User: The target is an RNA-binding S4 domain-containing protein from Actinomycetota: MTSEPVIEVPIHDDAIRLGQLLKLSGVVEDGAEARELIQTGRVSVDGEVETRRAHQVAPGSRVELPGVVLTVVHAGTES

The starting nanobody, numbered sequentially along its chain, is: QVQLVESGGGLVQAGGSLRLSCAASGNISSFAIMGWYRQTPGSQRELVATIQSRKGNFAGNTNYVDSVKGRFTISGDNAKNTVYLQMSSLKPEDTAVYYCNLRQLYTPRFEAYDYWGQGTQVTVSS

This is the structural model for those sequences.
């Protein structure tokens, strides 16, 4: 298994927009950085490159970007 | 650049405890992940635990490999720029060289950089 760092990101809703996920996780400073990272094809959701910042990401999804992996979980499941 | 200095390793009997420290110096970007990896001879480094740093603050998200959950705790001290790994209920299988890692994402260029400590030996006798 590769040893990429993993960040678990708890969300309270059934889904979160990809751009909001990046901001919530703290990997970007603001929405402009999130948009650029996503729109330049540097982000994958469940193995597929995603370029739409409004794409909905649900708990259980794995989001990959340069140098880090985000895993989305329900906030009601203690991480 | 960033330099990492680990400390706290040693020899301990099974069931014992140790606390590892990793002090970071230098400029840390607004986003970084600090953590601990371990390695035995002949194997690849294994991720043990990570903690996210935002703008120099160790807040929020931690992650652990399954084999250490409930036994190891990662934490940070913002004032000292230091990350700790509290290891409890140690088993002989935890014997390894433990390395501190800092990975920072340099978002203007979307580049990831790894910084590693020199390692500290943890030996758990049966």
């Amino acid at each position: 298994m590769t040893s990429e760092p993993v960040i678990e990101v708890p969300i309270h809703d059934d889904a979160i927009r990809l751009g909001q996920l990046l901001k919530l996780s703290g990997v970007v400073e603001d929405g402009a950085e999130a948009r650029e990272l996503i729109q330049t094809g540097r982000v994958s959701v469940d193995g597929e490159v995603e370029t739409r910042r409004a794409h909905q990401v649900a708990p259980g999804s794995r989001v990959e970007l340069p140098g880090v992996v985000l895993t989305v979980v329900h906030a009601g499941t203690e991480s | 650049q960033v330099q990492l200095v680990e400390s706290g390793g040693g020899l301990v009997q099974a069931g014992g405890s140790l606390r590892l420290s990793c002090a970071a110096s230098g400029n840390i970007s607004s986003f970084a992940i600090m953590g601990w990896y371990r390695q035995t001879p002949g194997s690849q480094r294994e991720l043990v635990a990570t903690i996210q740093s935002r703008k120099g603050n160790f807040a929020g998200n931690t992650n652990y490999v399954d084999s250490v959950k409930g036994r190891f705790t990662i934490s940070g001290d913002n004032a000292k720029n230091t990350v700790y790994l509290q290891m409890s209920s140690l088993k002989p299988e935890d014997t390894a060289v433990y390395y501190c890692n800092l990975r920072q994402l340099y978002t203007p260029r979307f580049e990831a950089y790894d910084y590693w400590g020199q390692g500290t030996q943890v030996t758990v006798s049966s």

Model: All structures and binding effects here are computational predictions, not laboratory measurements.

User: What does L105K do to the nanobody?

Model: Predicted binding is reduced, and the mutant cannot be placed reliably. L105 in CDR3 grazes the target's V27 and P66, nonpolar neighbors that probably suit a charged lysine poorly.

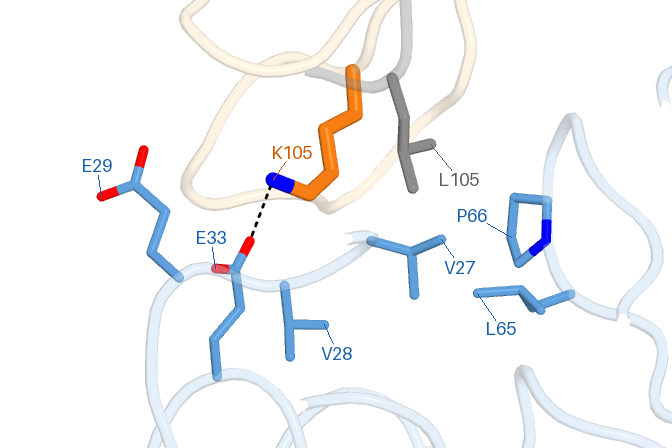
L105K near target V27 and P66, with the old side chain gray, the new one orange and target residues blue. Only one of the repeated predictions is pictured each time, with dashes for its possible hydrogen bonds; the text follows the consensus of the predictions, so the two can differ.

User: What about R103D+A112P?

Model: This pair reduces predicted binding and leaves the docking uncertain. In CDR3, R103 forms a salt bridge with target E4, packs against P5 and G67, and hydrogen-bonds to G67's backbone, while A112 brushes P66 and G67. Aspartate could repel E4 and proline could distort the loop, but their effects are not separated.

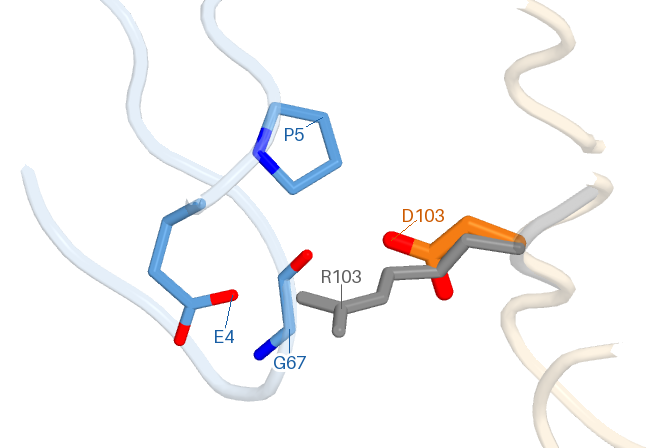
R103D overlaid on the earlier design's pose, near target E4, P5 and G67.

User: And M34Y+Q52F?

Model: Predicted binding is essentially unchanged, so the starting design stays. Position 34 in CDR1 makes no lasting target contact either way. In CDR2, F52 keeps glutamine's contact with target I7 but trades a hydrogen bond to S25's backbone for packing on G26, perhaps an even exchange.

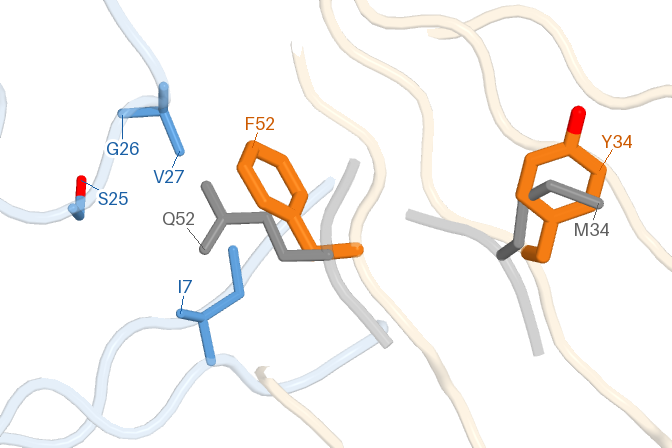
Q52F and M34Y, with target I7, S25, G26 and V27.

User: How does S30H+I33P fare?

Model: Predicted binding is reduced, with no dependable pose. In CDR1, S30 only skims target E29, whereas I33 rests on P5 and V68. Proline may disrupt that packing, though histidine could also contribute.

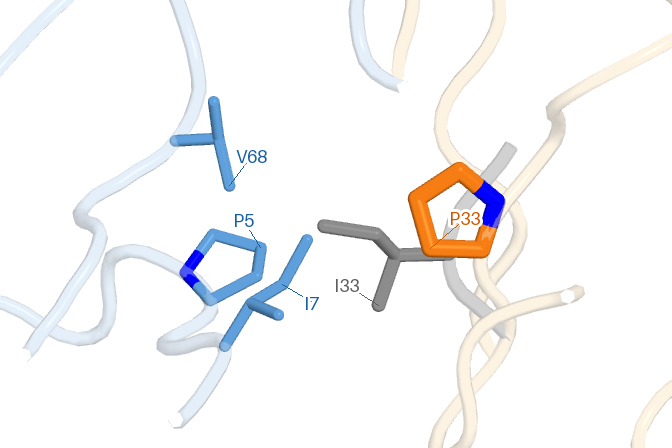
I33P overlaid on the earlier design's pose, near target P5, I7 and V68.

User: What happens with R103G?

Model: On its own, this swap reduces predicted binding and leaves no clear arrangement. Glycine has no side chain to reach target E4 or cover P5 and G67, suggesting that arginine anchors the loop.

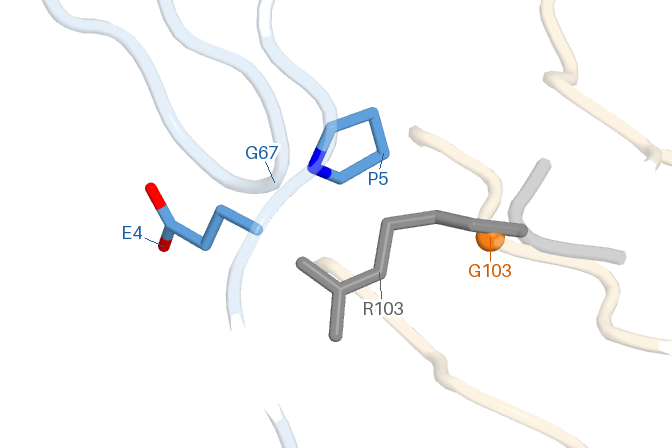
R103G beside target E4, P5 and G67.

User: How about I33L+Y106S?

Model: Predicted binding is improved, making this the best design so far. L33 keeps target P5 and V68 and also reaches I7, as the binder's Q52 and N61 lose contact with it. Position 106 in CDR3 has no steady partner before or after. Leucine may fit this hydrophobic patch better, but neither swap is tested alone.

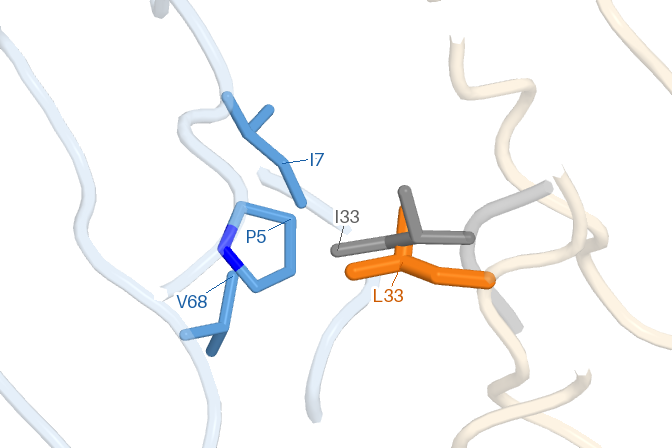
I33L among target P5, I7 and V68.

User: What does S30T+F110L do to that design?

Model: Predicted binding is sharply reduced, and the complex cannot be modelled confidently. S30 now hydrogen-bonds to target E29, and F110 in CDR3 lies against V28, E33, E36 and L37. Threonine retains a hydroxyl, so losing the broad aromatic ring seems the likelier cause, though both may matter.

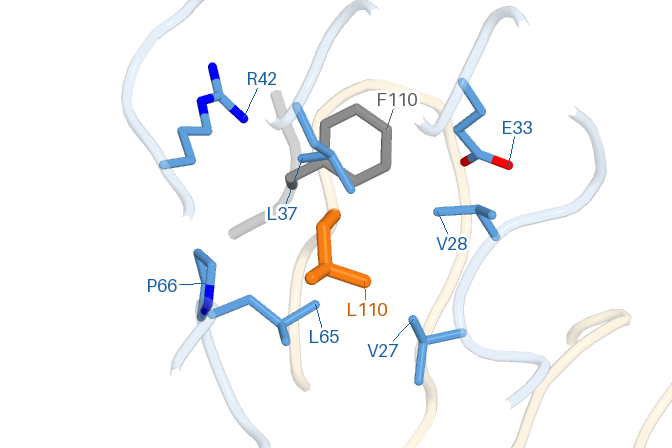
F110L near target V28, E33, L37 and P66.

User: And F31N+F110L?

Model: This mutant shows reduced predicted binding and an uncertain placement. F31 in CDR1 covers target I7 and V27, which polar asparagine would probably do less well. F110 also loses its ring, so the cost cannot be assigned to either swap.

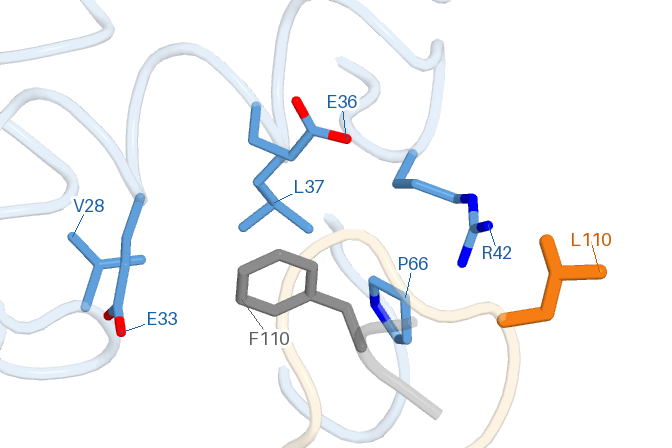
F110L overlaid on the earlier design's pose, near target V28, E33, E36 and L37.

User: What comes of A32S+S106P?

Model: Predicted binding is reduced, and no trustworthy pose emerges. Neither A32 in CDR1 nor S106 steadily touches the target, so contacts do not explain this. Altered loop shapes are one possibility.

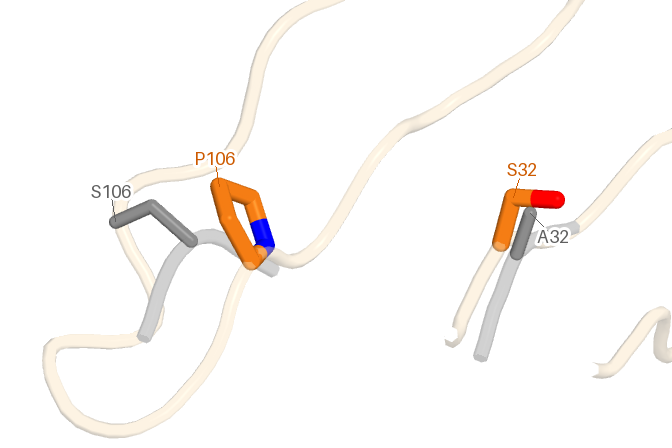
A32S and S106P, with no target residue close enough to draw.

User: What about L105W?

Model: Tryptophan improves predicted binding and is kept in the best design so far. Leucine rests on target P66, whereas W105 hydrogen-bonds to P66's backbone and spreads over G67 and V68. Its large ring, which carries a hydrogen-bond donor, seems well matched to this turn. The gain comes despite the binder's K55 losing a salt bridge to target E29.

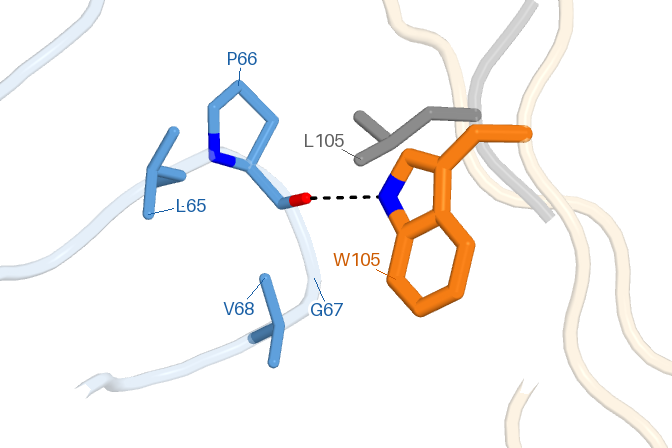
L105W beside target L65, P66, G67 and V68.

User: How does R103V fare on that background?

Model: Predicted binding is greatly reduced, with the docking unresolved. Valine's short, nonpolar side chain can replace neither arginine's salt bridge to target E4 nor its hydrogen bond to G67's backbone.

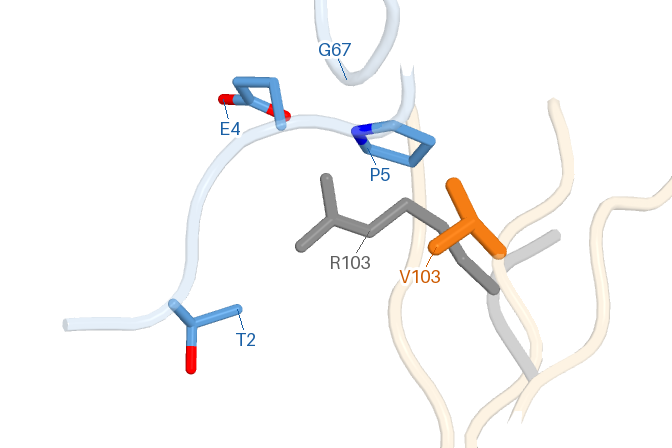
R103V near target T2, E4, P5 and G67.

User: And R103Y+A112L?

Model: Together they strongly reduce predicted binding and give no reliable pose. Tyrosine is large but lacks the positive charge that pairs with target E4. A112 only grazes G67, and a bulkier leucine might crowd it, though that effect is not isolated.

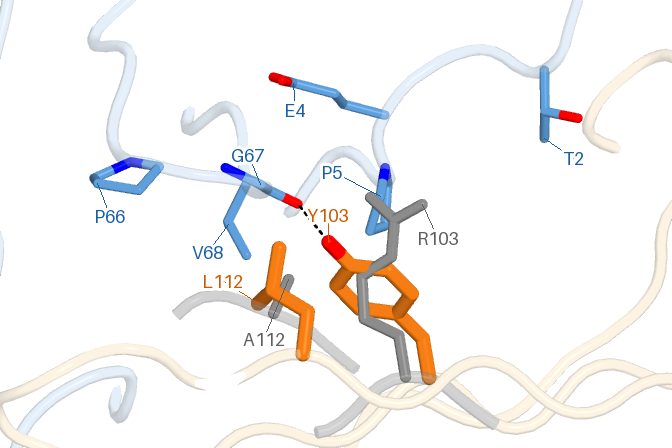
R103Y and A112L near target E4, P5, P66 and G67.

User: What does L33F+T50K do?

Model: Predicted binding is much reduced, and the mutant has no convincing placement. L33 now sits against target P5 and I7, while T50 in CDR2 lightly touches P5 and V6. A larger ring could overfill this spot, or lysine could bury a charge among nonpolar residues.

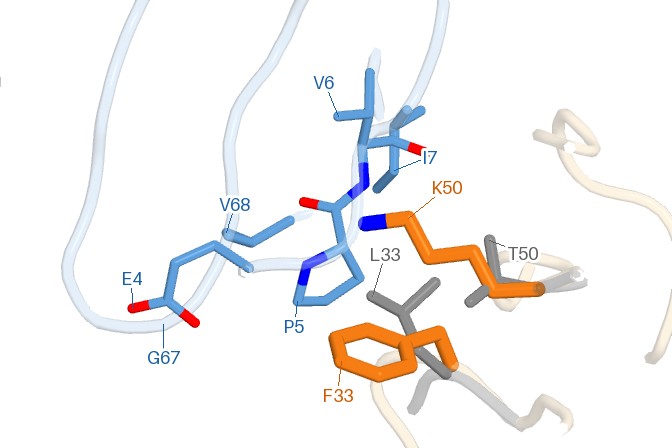
L33F and T50K overlaid on the earlier design's pose, near target P5, V6, I7 and V68.

User: How about R103I+W105M?

Model: The result is heavily reduced predicted binding. I103 packs on target P5 and G67 but loses the E4 salt bridge and the hydrogen bond to G67. M105 touches L37 and P66, giving up tryptophan's hydrogen bond and its coverage of G67 and V68. Nonpolar packing apparently cannot make up for these combined losses.

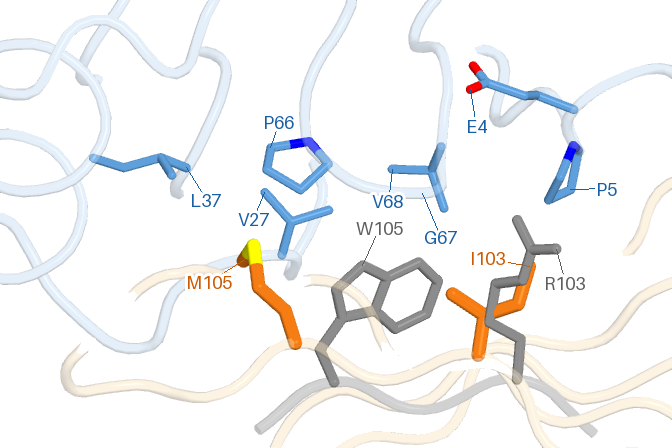
W105M and R103I near target E4, P5, L37, P66 and G67.

User: What happens with R109E?

Model: Predicted binding is improved, and this mutant becomes the best design so far. Position 109 in CDR3 makes the same backbone hydrogen bond to target R42 either way, so the contacts do not explain the gain. A negative charge may be more favorable near R42, but no salt bridge appears.

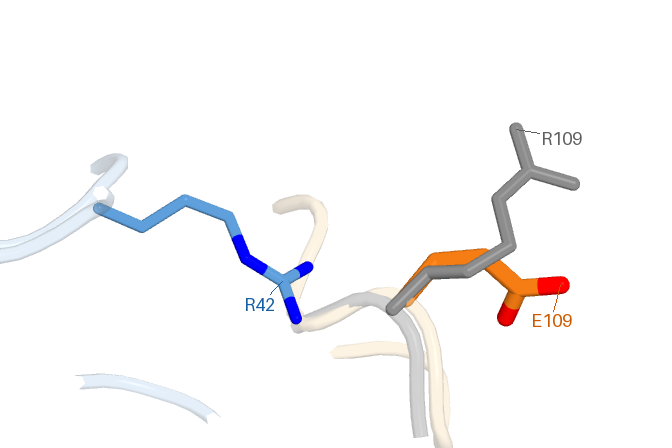
R109E beside target R42.

User: And R103K?

Model: Predicted binding is steeply reduced, so arginine stays. Lysine packs on target P5 and G67, but loses both the E4 salt bridge and the hydrogen bond to G67's backbone. Positive charge alone seems insufficient: arginine's longer reach and forked tip probably let it engage both partners.

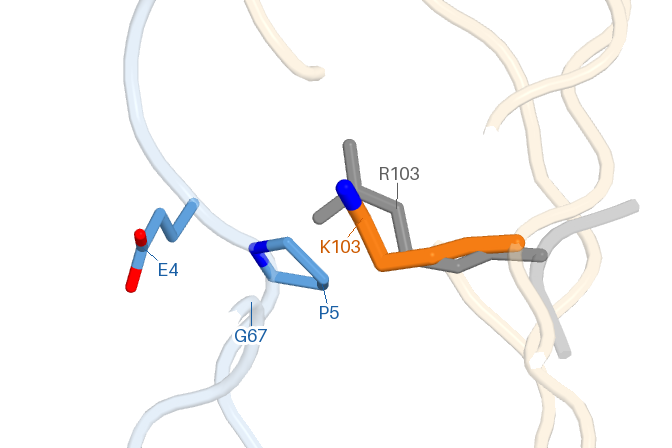
R103K beside target E4, P5 and G67.

User: Which design is best overall, and what does this target want?

Model: The best carries I33L+L105W+Y106S+R109E. Its predicted binding is greatly improved over the start, although the modelled interface is only moderately certain.

Its sequence is: QVQLVESGGGLVQAGGSLRLSCAASGNISSFALMGWYRQTPGSQRELVATIQSRKGNFAGNTNYVDSVKGRFTISGDNAKNTVYLQMSSLKPEDTAVYYCNLRQWSTPEFEAYDYWGQGTQVTVSS

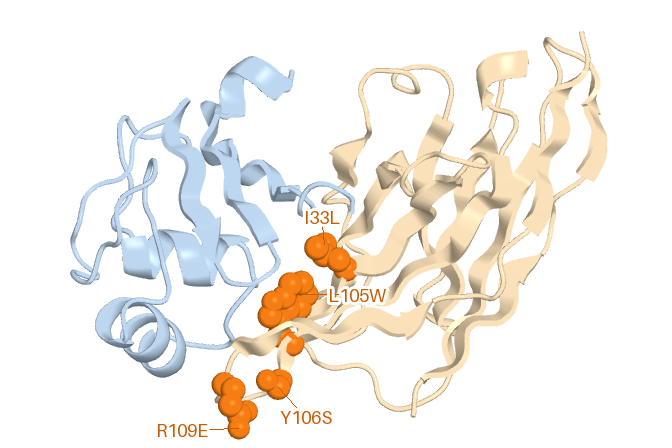
The whole final complex, target pale blue and binder pale orange, with side chains that differ from the start as orange spheres.

The predictions favor arginine at binder position 103, linking target E4 with G67's backbone, and tryptophan at 105, hydrogen-bonding to P66's backbone while covering G67 and V68. Glutamate is preferred to arginine at 109, near target R42.

Hydrophobic side chains supply much of the rest: L33 on target P5 and I7, F31 on I7 and V27, and F110 on L37, L65 and P66. The binder's S30 adds a hydrogen bond to target E29. These preferences are less certain because they come from paired swaps.

The predictions argue against replacing R103, even with lysine, and against lysine at 105. More tentatively, they disfavor shrinking F31 or F110, adding bulk or charge at 33 and 50, and introducing proline into CDR1 or CDR3.